Designing a minibinder against a Halobacillus DUF309 protein

The target is a DUF309 domain-containing protein from Halobacillus, and the sequence used may be just one domain of it. Its binding site is a largely helical surface of aromatic, aliphatic and charged side chains, bordered by loops, including one near the C-terminus.

Target sequence: MYPKSYIEFLAHFHGTRDYFECHEVLEEYWKEVEPGCRNSVWVLFIQFAVTLYHYRRGNLKGALILINKTIEKLPSNYDRIYTLGINAQELHKLSTSVKNNIERKAPYKSVMLPINEPELQQYVKRICIEWNVPYGQPSDLSDEKLIHRHIKWNRT

The binder has 63 residues, with two helices joined by an aspartate-rich loop.

Starting binder: NAASIIPFLDNLYVALIVAVFDGDDDGDDDDDDDDDDDGADDIDRFWRIFYSIRDLLLSLLRQ

Predicted starting complex, target first:
Amino acid sequence: MYPKSYIEFLAHFHGTRDYFECHEVLEEYWKEVEPGCRNSVWVLFIQFAVTLYHYRRGNLKGALILINKTIEKLPSNYDRIYTLGINAQELHKLSTSVKNNIERKAPYKSVMLPINEPELQQYVKRICIEWNVPYGQPSDLSDEKLIHRHIKWNRT
Amino acid sequence: NAASIIPFLDNLYVALIVAVFDGDDDGDDDDDDDDDDDGADDIDRFWRIFYSIRDLLLSLLRQ
Repeated sequence: MYPKSYIEFLAHFHGTRDYFECHEVLEEYWKEVEPGCRNSVWVLFIQFAVTLYHYRRGNLKGALILINKTIEKLPSNYDRIYTLGINAQELHKLSTSVKNNIERKAPYKSVMLPINEPELQQYVKRICIEWNVPYGQPSDLSDEKLIHRHIKWNRT
Repeated sequence: NAASIIPFLDNLYVALIVAVFDGDDDGDDDDDDDDDDDGADDIDRFWRIFYSIRDLLLSLLRQ
């Protein structure tokens, strides 16, 4: 059984591509269940999402800082990641690949977390259907509110 | 000007992600804080400060 906030994080990550909302949803959950725990799997997922947020914005220096923090947390969180339905070895490979792409200044590409449990994937796809967003779509780089959320957050 | 403010806000967001989640808010210097475990401490205050700074700097661009 997966936390609702975790499923919503996955739906934002793979559906809306709203990495800022990924951060908000998981930070609220982290404060609720293990506040102050810095070596938390939730912090790992937050930092991975915000890595992609900055990479997508062209802040490669900031993205590099955050992907390094993400990779640093992987070894101690392998069992937790597997319990959450993610292939931890594949997540480690993906994170290293993202880091290498940042270092060589490759263009941003949207990625998929390696969901290893079919039931989890179906929950996430169902949420994406309810939100009317395609599961697995690339970021819409023309959506100014999506790309610049931290600047435009309170300007509805 | 916008050419300085936007990168500054980007870098401030990164810095706060690091400070909030990897920073050493060690929180045990005060003897008021320890008896009911309010470990959520000042996370919300860090983000309120960020948004206040953002709003101030962006308001300067509107002039």

All structures and changes in binding described here come from computation, and none has been measured. Each variant makes replacements in the binder and is compared with the parent sequence, the best design up to that point.

1. What does Y13N+I17A, in the first helix, do to the complex? Result: It is predicted to destabilize the complex greatly, and the parent stays. In the parent, Y13 lies against target F20, H23, V50, Y53, H54 and H150 and hydrogen-bonds to H23, while I17 touches target H23, V50 and L66. The variant cannot be placed reliably, so its contacts are unknown. Shrinking both side chains probably removes too much nonpolar surface.

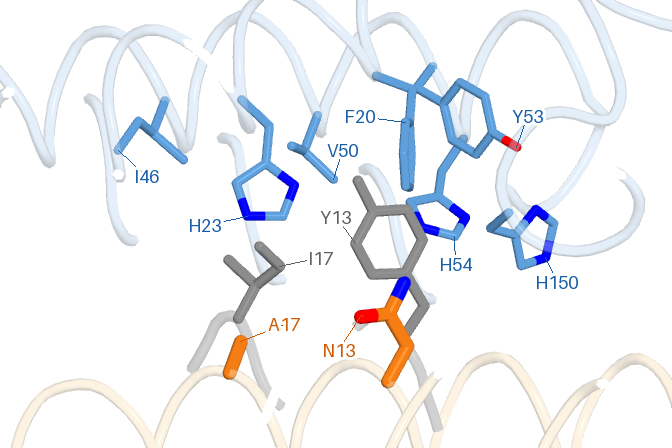
Y13N+I17A laid onto the parent's pose near target F20, H23, V50 and H54, with old side chains gray, new ones orange and target residues blue. The close-ups each come from a single predicted structure, whose polar contacts are dashed; a bond that most other predictions lack is treated as absent in the text.

2. How does D10T+G39Q+Y51R, spread over both helices, compare? Result: It ranks far worse and is dropped. Binder D10 forms a salt bridge with target R57 and a hydrogen bond with target H150, whereas G39 has no lasting contact and Y51 only grazes the target. Threonine cannot supply the charge for that bridge, a plausible cause, but the variant has no trustworthy pose and the replacements are not tested separately.

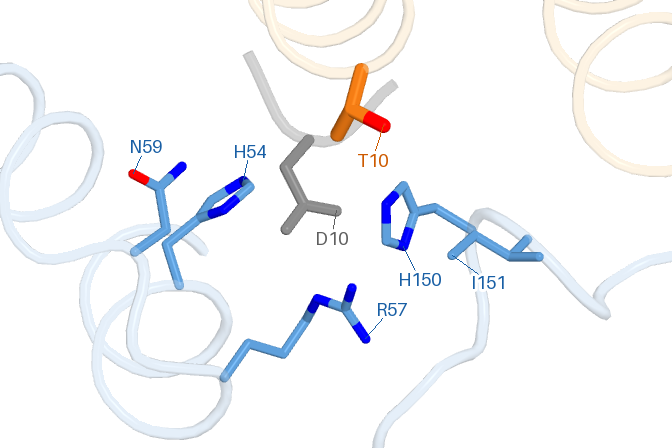
D10T laid onto the parent's pose, with target R57, N59 and H150.

3. What follows from I17V+F21Q+R62V? Result: Predicted affinity decreases, so the parent is kept. The shorter V17 retains target L66 but loses H23 and V50. Binder F21 rests on target H23, E27, W30, V43 and I46; glutamine gives up the first two and hydrogen-bonds to target Q47. Binder position 62 makes no regular contact either way. The new polar bond apparently fails to repay the lost packing.

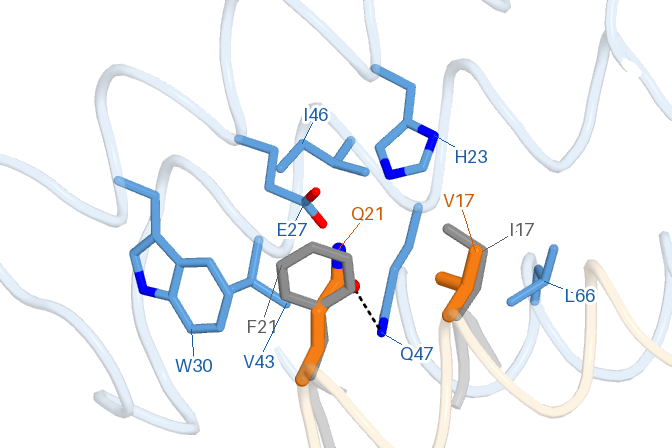
F21Q and I17V with target H23, W30, V43, Q47 and L66.

4. How does A2E+Y13M, in the first helix, fare? Result: It is predicted to stabilize the complex and becomes the parent sequence. M13 keeps tyrosine's packing with target F20, Y53, H54 and H150, though it leaves H23 and V50. Elsewhere, binder L9 reaches target I151, I43 reaches target E27 and W47 reaches target F20, while I17 and F21 lose some packing. Flexible, nonpolar methionine may let the helices settle more comfortably. E2 makes no lasting contact, but its contribution cannot be excluded.

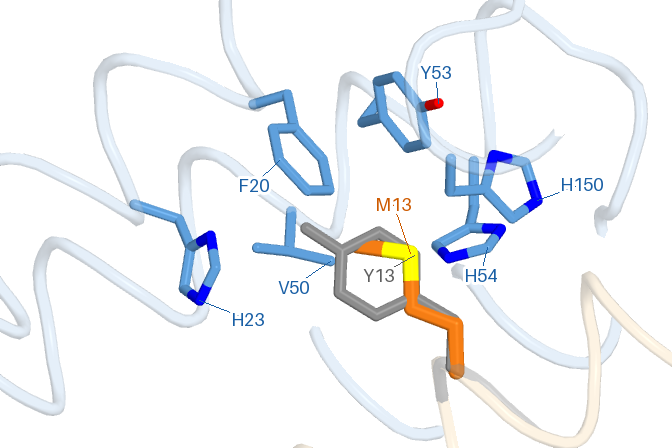
Y13M among target F20, H23, V50, Y53, H54 and H150.

5. What happens with F21Y+I43T, one replacement in each helix? Result: The pair is predicted to be harmless but brings no clear gain, and the parent stays. Y21 preserves the ring's packing on target E27, W30, V43 and I46 and adds a hydrogen bond to E27. T43 loses isoleucine's contact with target W30 but hydrogen-bonds to target K31. The gains and losses may roughly cancel.

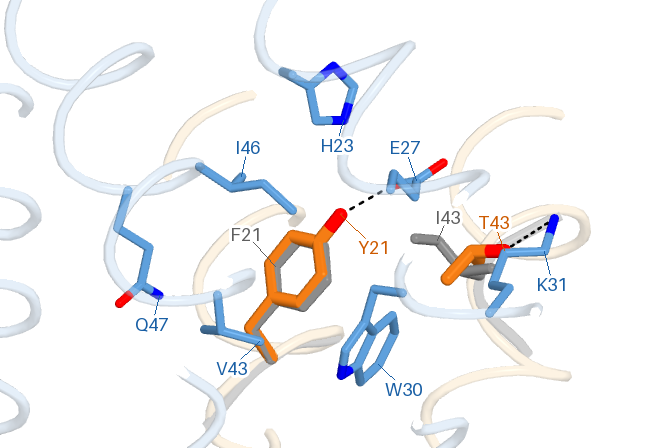
F21Y and I43T beside target E27, W30, K31, V43 and I46.

6. What is the effect of the neighboring replacements M13N+V14T? Result: Predicted binding is much weaker, and neither is retained. N13 and T14 each hydrogen-bond to target H54, and T14 keeps valine's contacts with target G62, I65 and L66. However, N13 no longer reaches target F20 or Y53. Burying polar groups costs them their bonds to water, which probably outweighs the new bonds here.

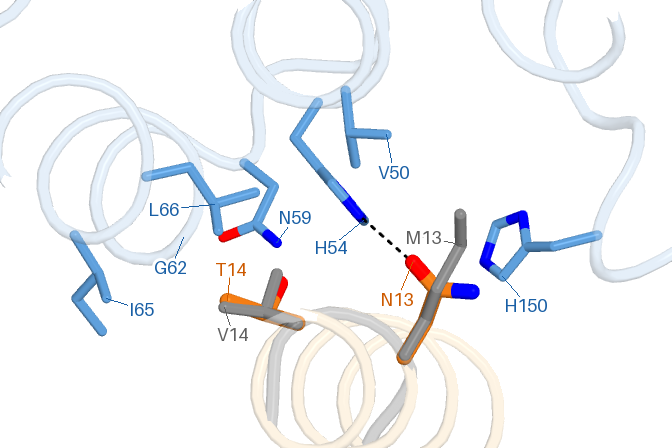
M13N and V14T near target H54, G62, I65, L66 and H150.

7. Where does V14I+D26W, in the first helix and the loop, rank? Result: It ranks about level with the parent, which remains. I14 meets the same target residues as valine: H54, G62, I65 and L66. Binder position 26 has no persistent contact as either aspartate or tryptophan. The added bulk finds no new partner, which may explain the lack of change.

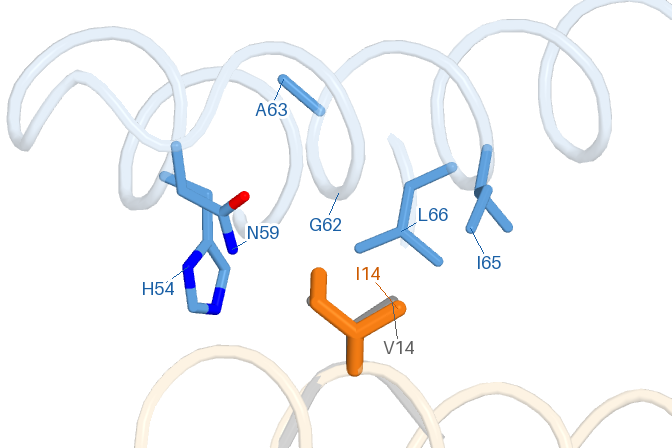
V14I with target H54, G62, I65 and L66.

8. What do the loop replacements D22Q+G27D do? Result: They are predicted to be harmful and are discarded. Binder D22 hydrogen-bonds to target Q47, lies against K69 and forms a salt bridge with K73. Neutral Q22 loses all of this and merely brushes target R38. Binder position 27 stays out of steady contact, so the missing negative charge beside the target's lysines is the likelier cause.

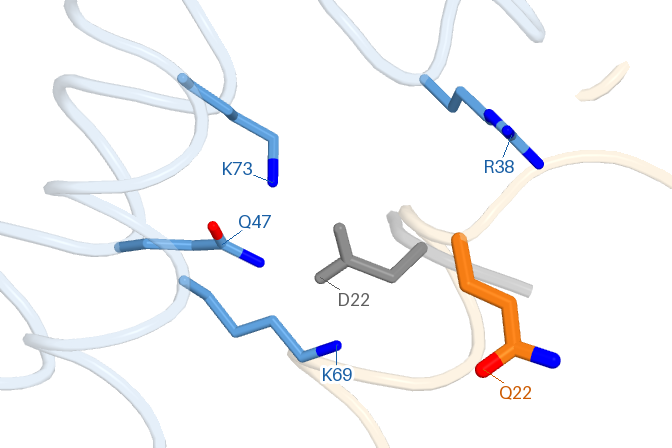
D22Q with target R38, Q47, K69 and K73.

9. How does A40P+I43T, early in the second helix, compare? Result: The variant ranks worse, leaving the parent in place. P40 keeps alanine's contact with target K31 and adds target P35. T43 hydrogen-bonds to target E27 and K31 but again loses W30. Since I43T is tolerated alongside F21Y, either proline's backbone restriction is costly here or threonine depends on its accompanying replacement.

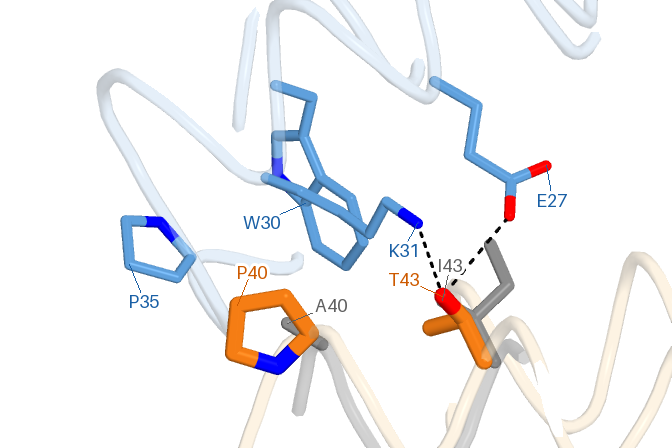
A40P and I43T near target E27, W30, K31 and P35.

10. What comes of V20I+F21Y+G39P? Result: This combination is predicted to destabilize the complex and is not kept. I20 and P39 make new contacts with target W30 and P35, respectively, and Y21 again adds a hydrogen bond to target E27. Farther away, binder L9 loses target I151, N11 loses its hydrogen bond to target N59, and W47 loses target F20. The binder may shift at the expense of these contacts, but no single replacement can be blamed.

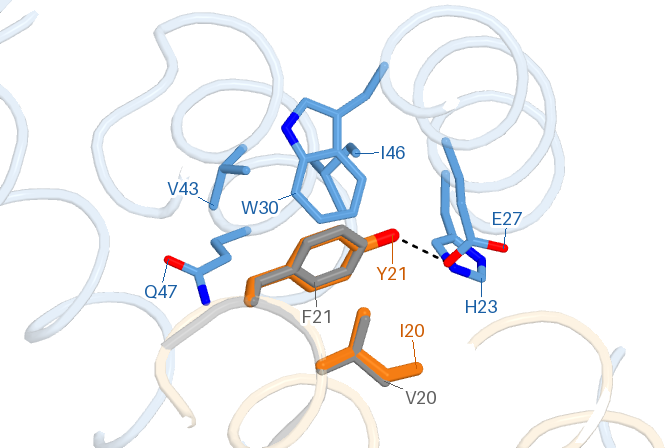
V20I and F21Y with target E27, W30, V43 and I46.

11. How does P7A+M13H+D26S fare? Result: Predicted affinity decreases, and the parent stands. Binder H13 packs against target Y53, H54 and H150 and hydrogen-bonds to H54, but lacks methionine's contact with target F20. Binder positions 7 and 26 have no steady partners before or after. As with asparagine, a polar group at position 13 seems a poor exchange for nonpolar reach.

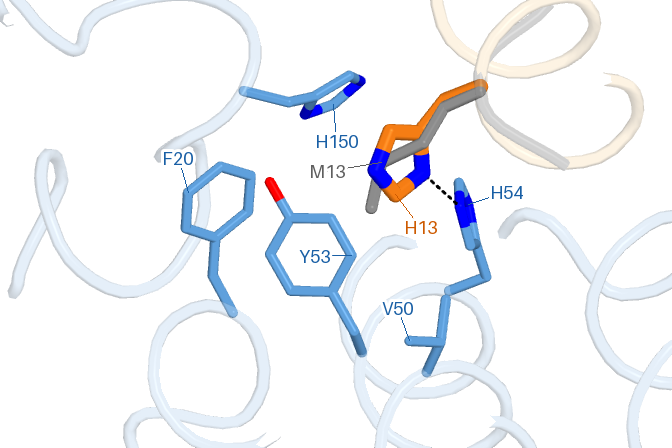
M13H among target F20, Y53, H54 and H150.

12. What does F21N+R54K, one replacement in each helix, do? Result: It ranks far worse and is set aside. N21 keeps target V43 and hydrogen-bonds to target Q47, but loses E27, W30 and I46. Binder R54 hydrogen-bonds to the backbone of target H150, I151 and W153, and also to N154; lysine keeps only the packing on I151. Equal charge apparently cannot replace arginine's broad set of hydrogen-bond donors, although the lost ring may matter as much.

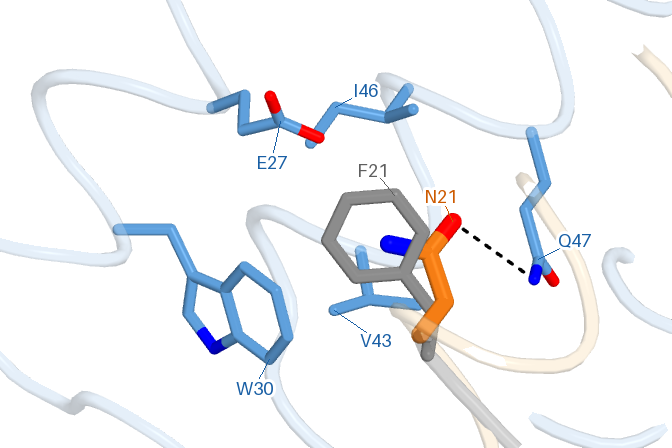
F21N with target E27, W30, V43, I46 and Q47.

13. What is the outcome of M13Y+D26S+F50Y? Result: Predicted binding is weaker, so the parent is retained. Y13 recovers its original contacts, including the hydrogen bond to target H23, while the contacts that L9, I43 and W47 gained in variant 4 disappear. Binder Y50 exchanges packing on target H150 for a hydrogen bond to its backbone, and S26 has no steady partner. The reversal supports methionine at position 13, without isolating its effect.

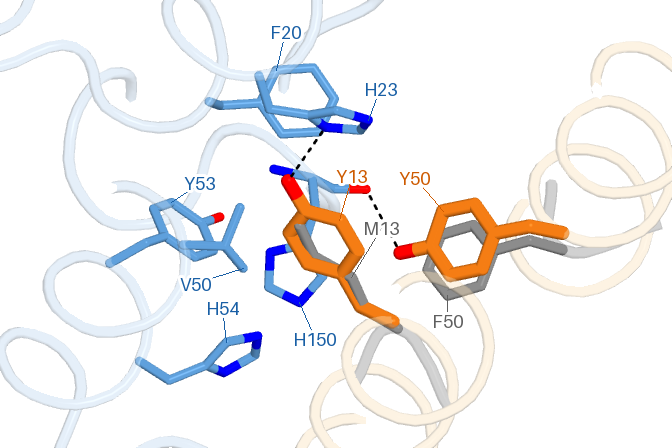
M13Y and F50Y near target F20, H23, Y53, H54 and H150.

14. How does L9M+F21V, in the first helix, perform? Result: It is predicted to be very harmful and is rejected. M9 touches target I151 just as leucine does. V21 holds target W30 and V43 but falls short of E27 and I46, and neighboring binder D22 loses target Q47 and K69. Nonpolar character alone seems insufficient at position 21, where the size of a ring probably matters.

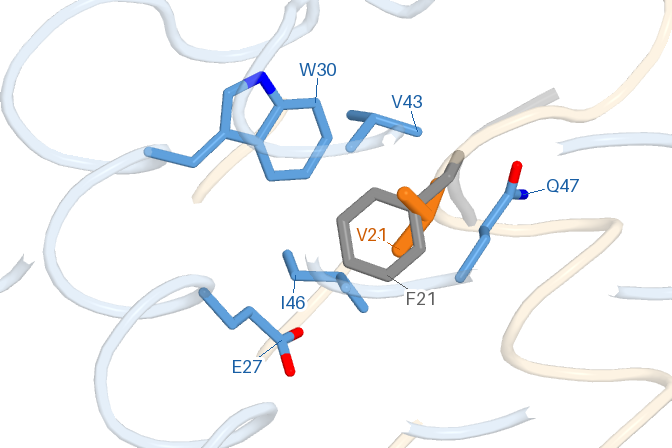
F21V with target E27, W30, V43 and I46.

15. What happens with V14I+Y51Q+R54E? Result: Predicted affinity decreases sharply, and the parent is unchanged. No dependable pose emerges. V14I is tolerated in variant 7, which points toward the other replacements. In the parent, Y51 leans on target R155 and R54 bonds to the same C-terminal loop. Glutamine removes the ring, and glutamate cannot donate hydrogen bonds to backbone carbonyls, so the hold on this loop probably fails.

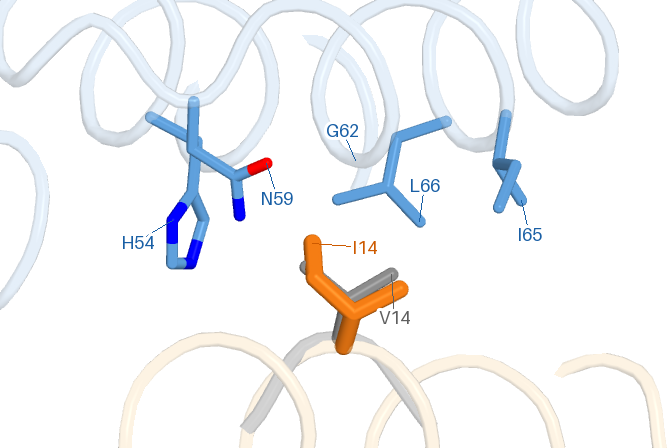
V14I with target H54, G62, I65 and L66.

16. Where does I43K+D44P+R54Y, all in the second helix, rank? Result: It ranks worse and is not carried forward. K43 loses isoleucine's packing on target E27, W30 and K31. P44 removes an acid from beside target E27 and E28, but also breaks the salt bridge to target K31. Y54 lies against target I151, K152 and R155, exchanging arginine's network for a backbone hydrogen bond to K152. Any of these changes could contribute.

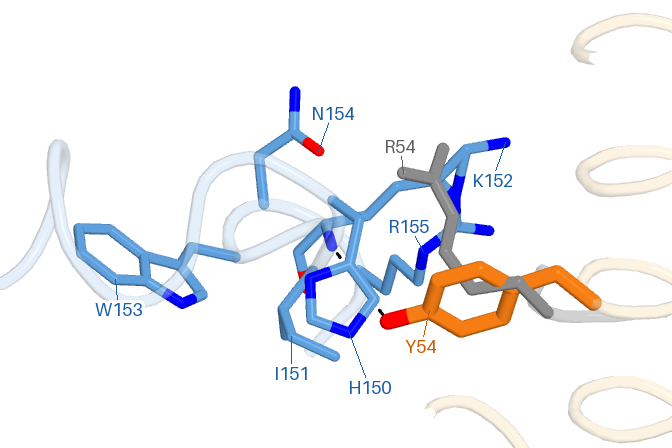
R54Y beside the target loop from H150 to R155.

17. What is the effect of P7A+V18L+G39P? Result: Predicted binding is stronger, and the variant becomes the parent sequence. Binder V18 only skims target I65, L66 and K69, whereas the longer leucine packs against them, although V14 loses target I65. P39 adds contacts with target P35 and G36. A7 has no lasting contact but may steady the first helix. P7A and G39P each also occur in a variant that ranks worse, so V18L is the likeliest contributor, though it is never tested alone.

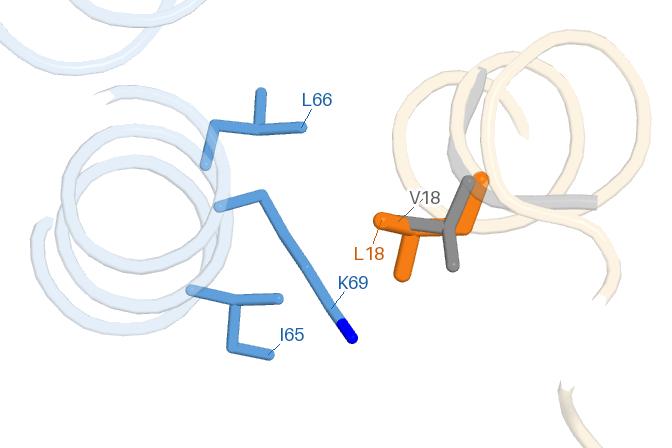
V18L with target I65, L66 and K69.

The best design overall carries A2E+P7A+Y13M+V18L+G39P. It ranks far better than the starting binder, and its interface is predicted with confidence.

Final binder: NEASIIAFLDNLMVALILAVFDGDDDGDDDDDDDDDDDPADDIDRFWRIFYSIRDLLLSLLRQ

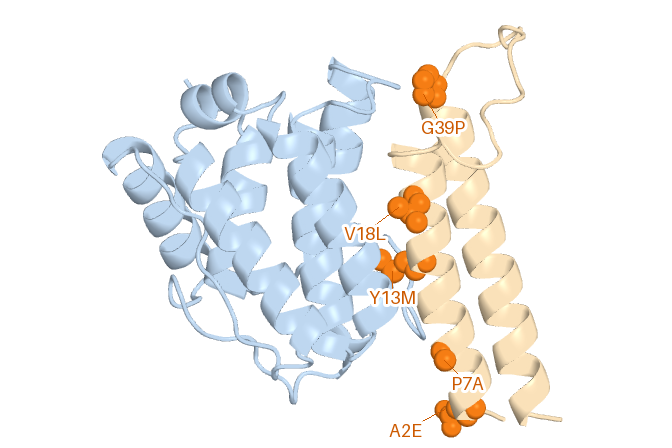
The final complex, with the target pale blue, the binder pale orange and side chains that differ from the start shown as orange spheres.

The predictions favor a binder with well-fitted nonpolar side chains along its first helix. That means methionine at position 13 against target F20, Y53, H54 and H150, valine or isoleucine at 14, isoleucine at 17 by target V50, and leucine at 18 against target I65, L66 and K69. Position 21 appears to need an aromatic ring over target W30, V43 and I46. In the second helix, the best design packs I43 on target W30 and W47 on target F20 and H23.

Around this core, the predictions favor aspartate at binder position 10 for target R57, at 22 for target K69 and K73, and at 44 for target K31. They also favor arginine at 54, bonded to the backbone of the target's C-terminal loop, with Y51 packed nearby. Because every variant combines replacements, these preferences remain inferences. The changes to avoid are small or strongly polar side chains at 13 and 21, loss of the salt bridges, and replacement of R54; a new hydrogen bond seldom seems to repay lost packing on this target.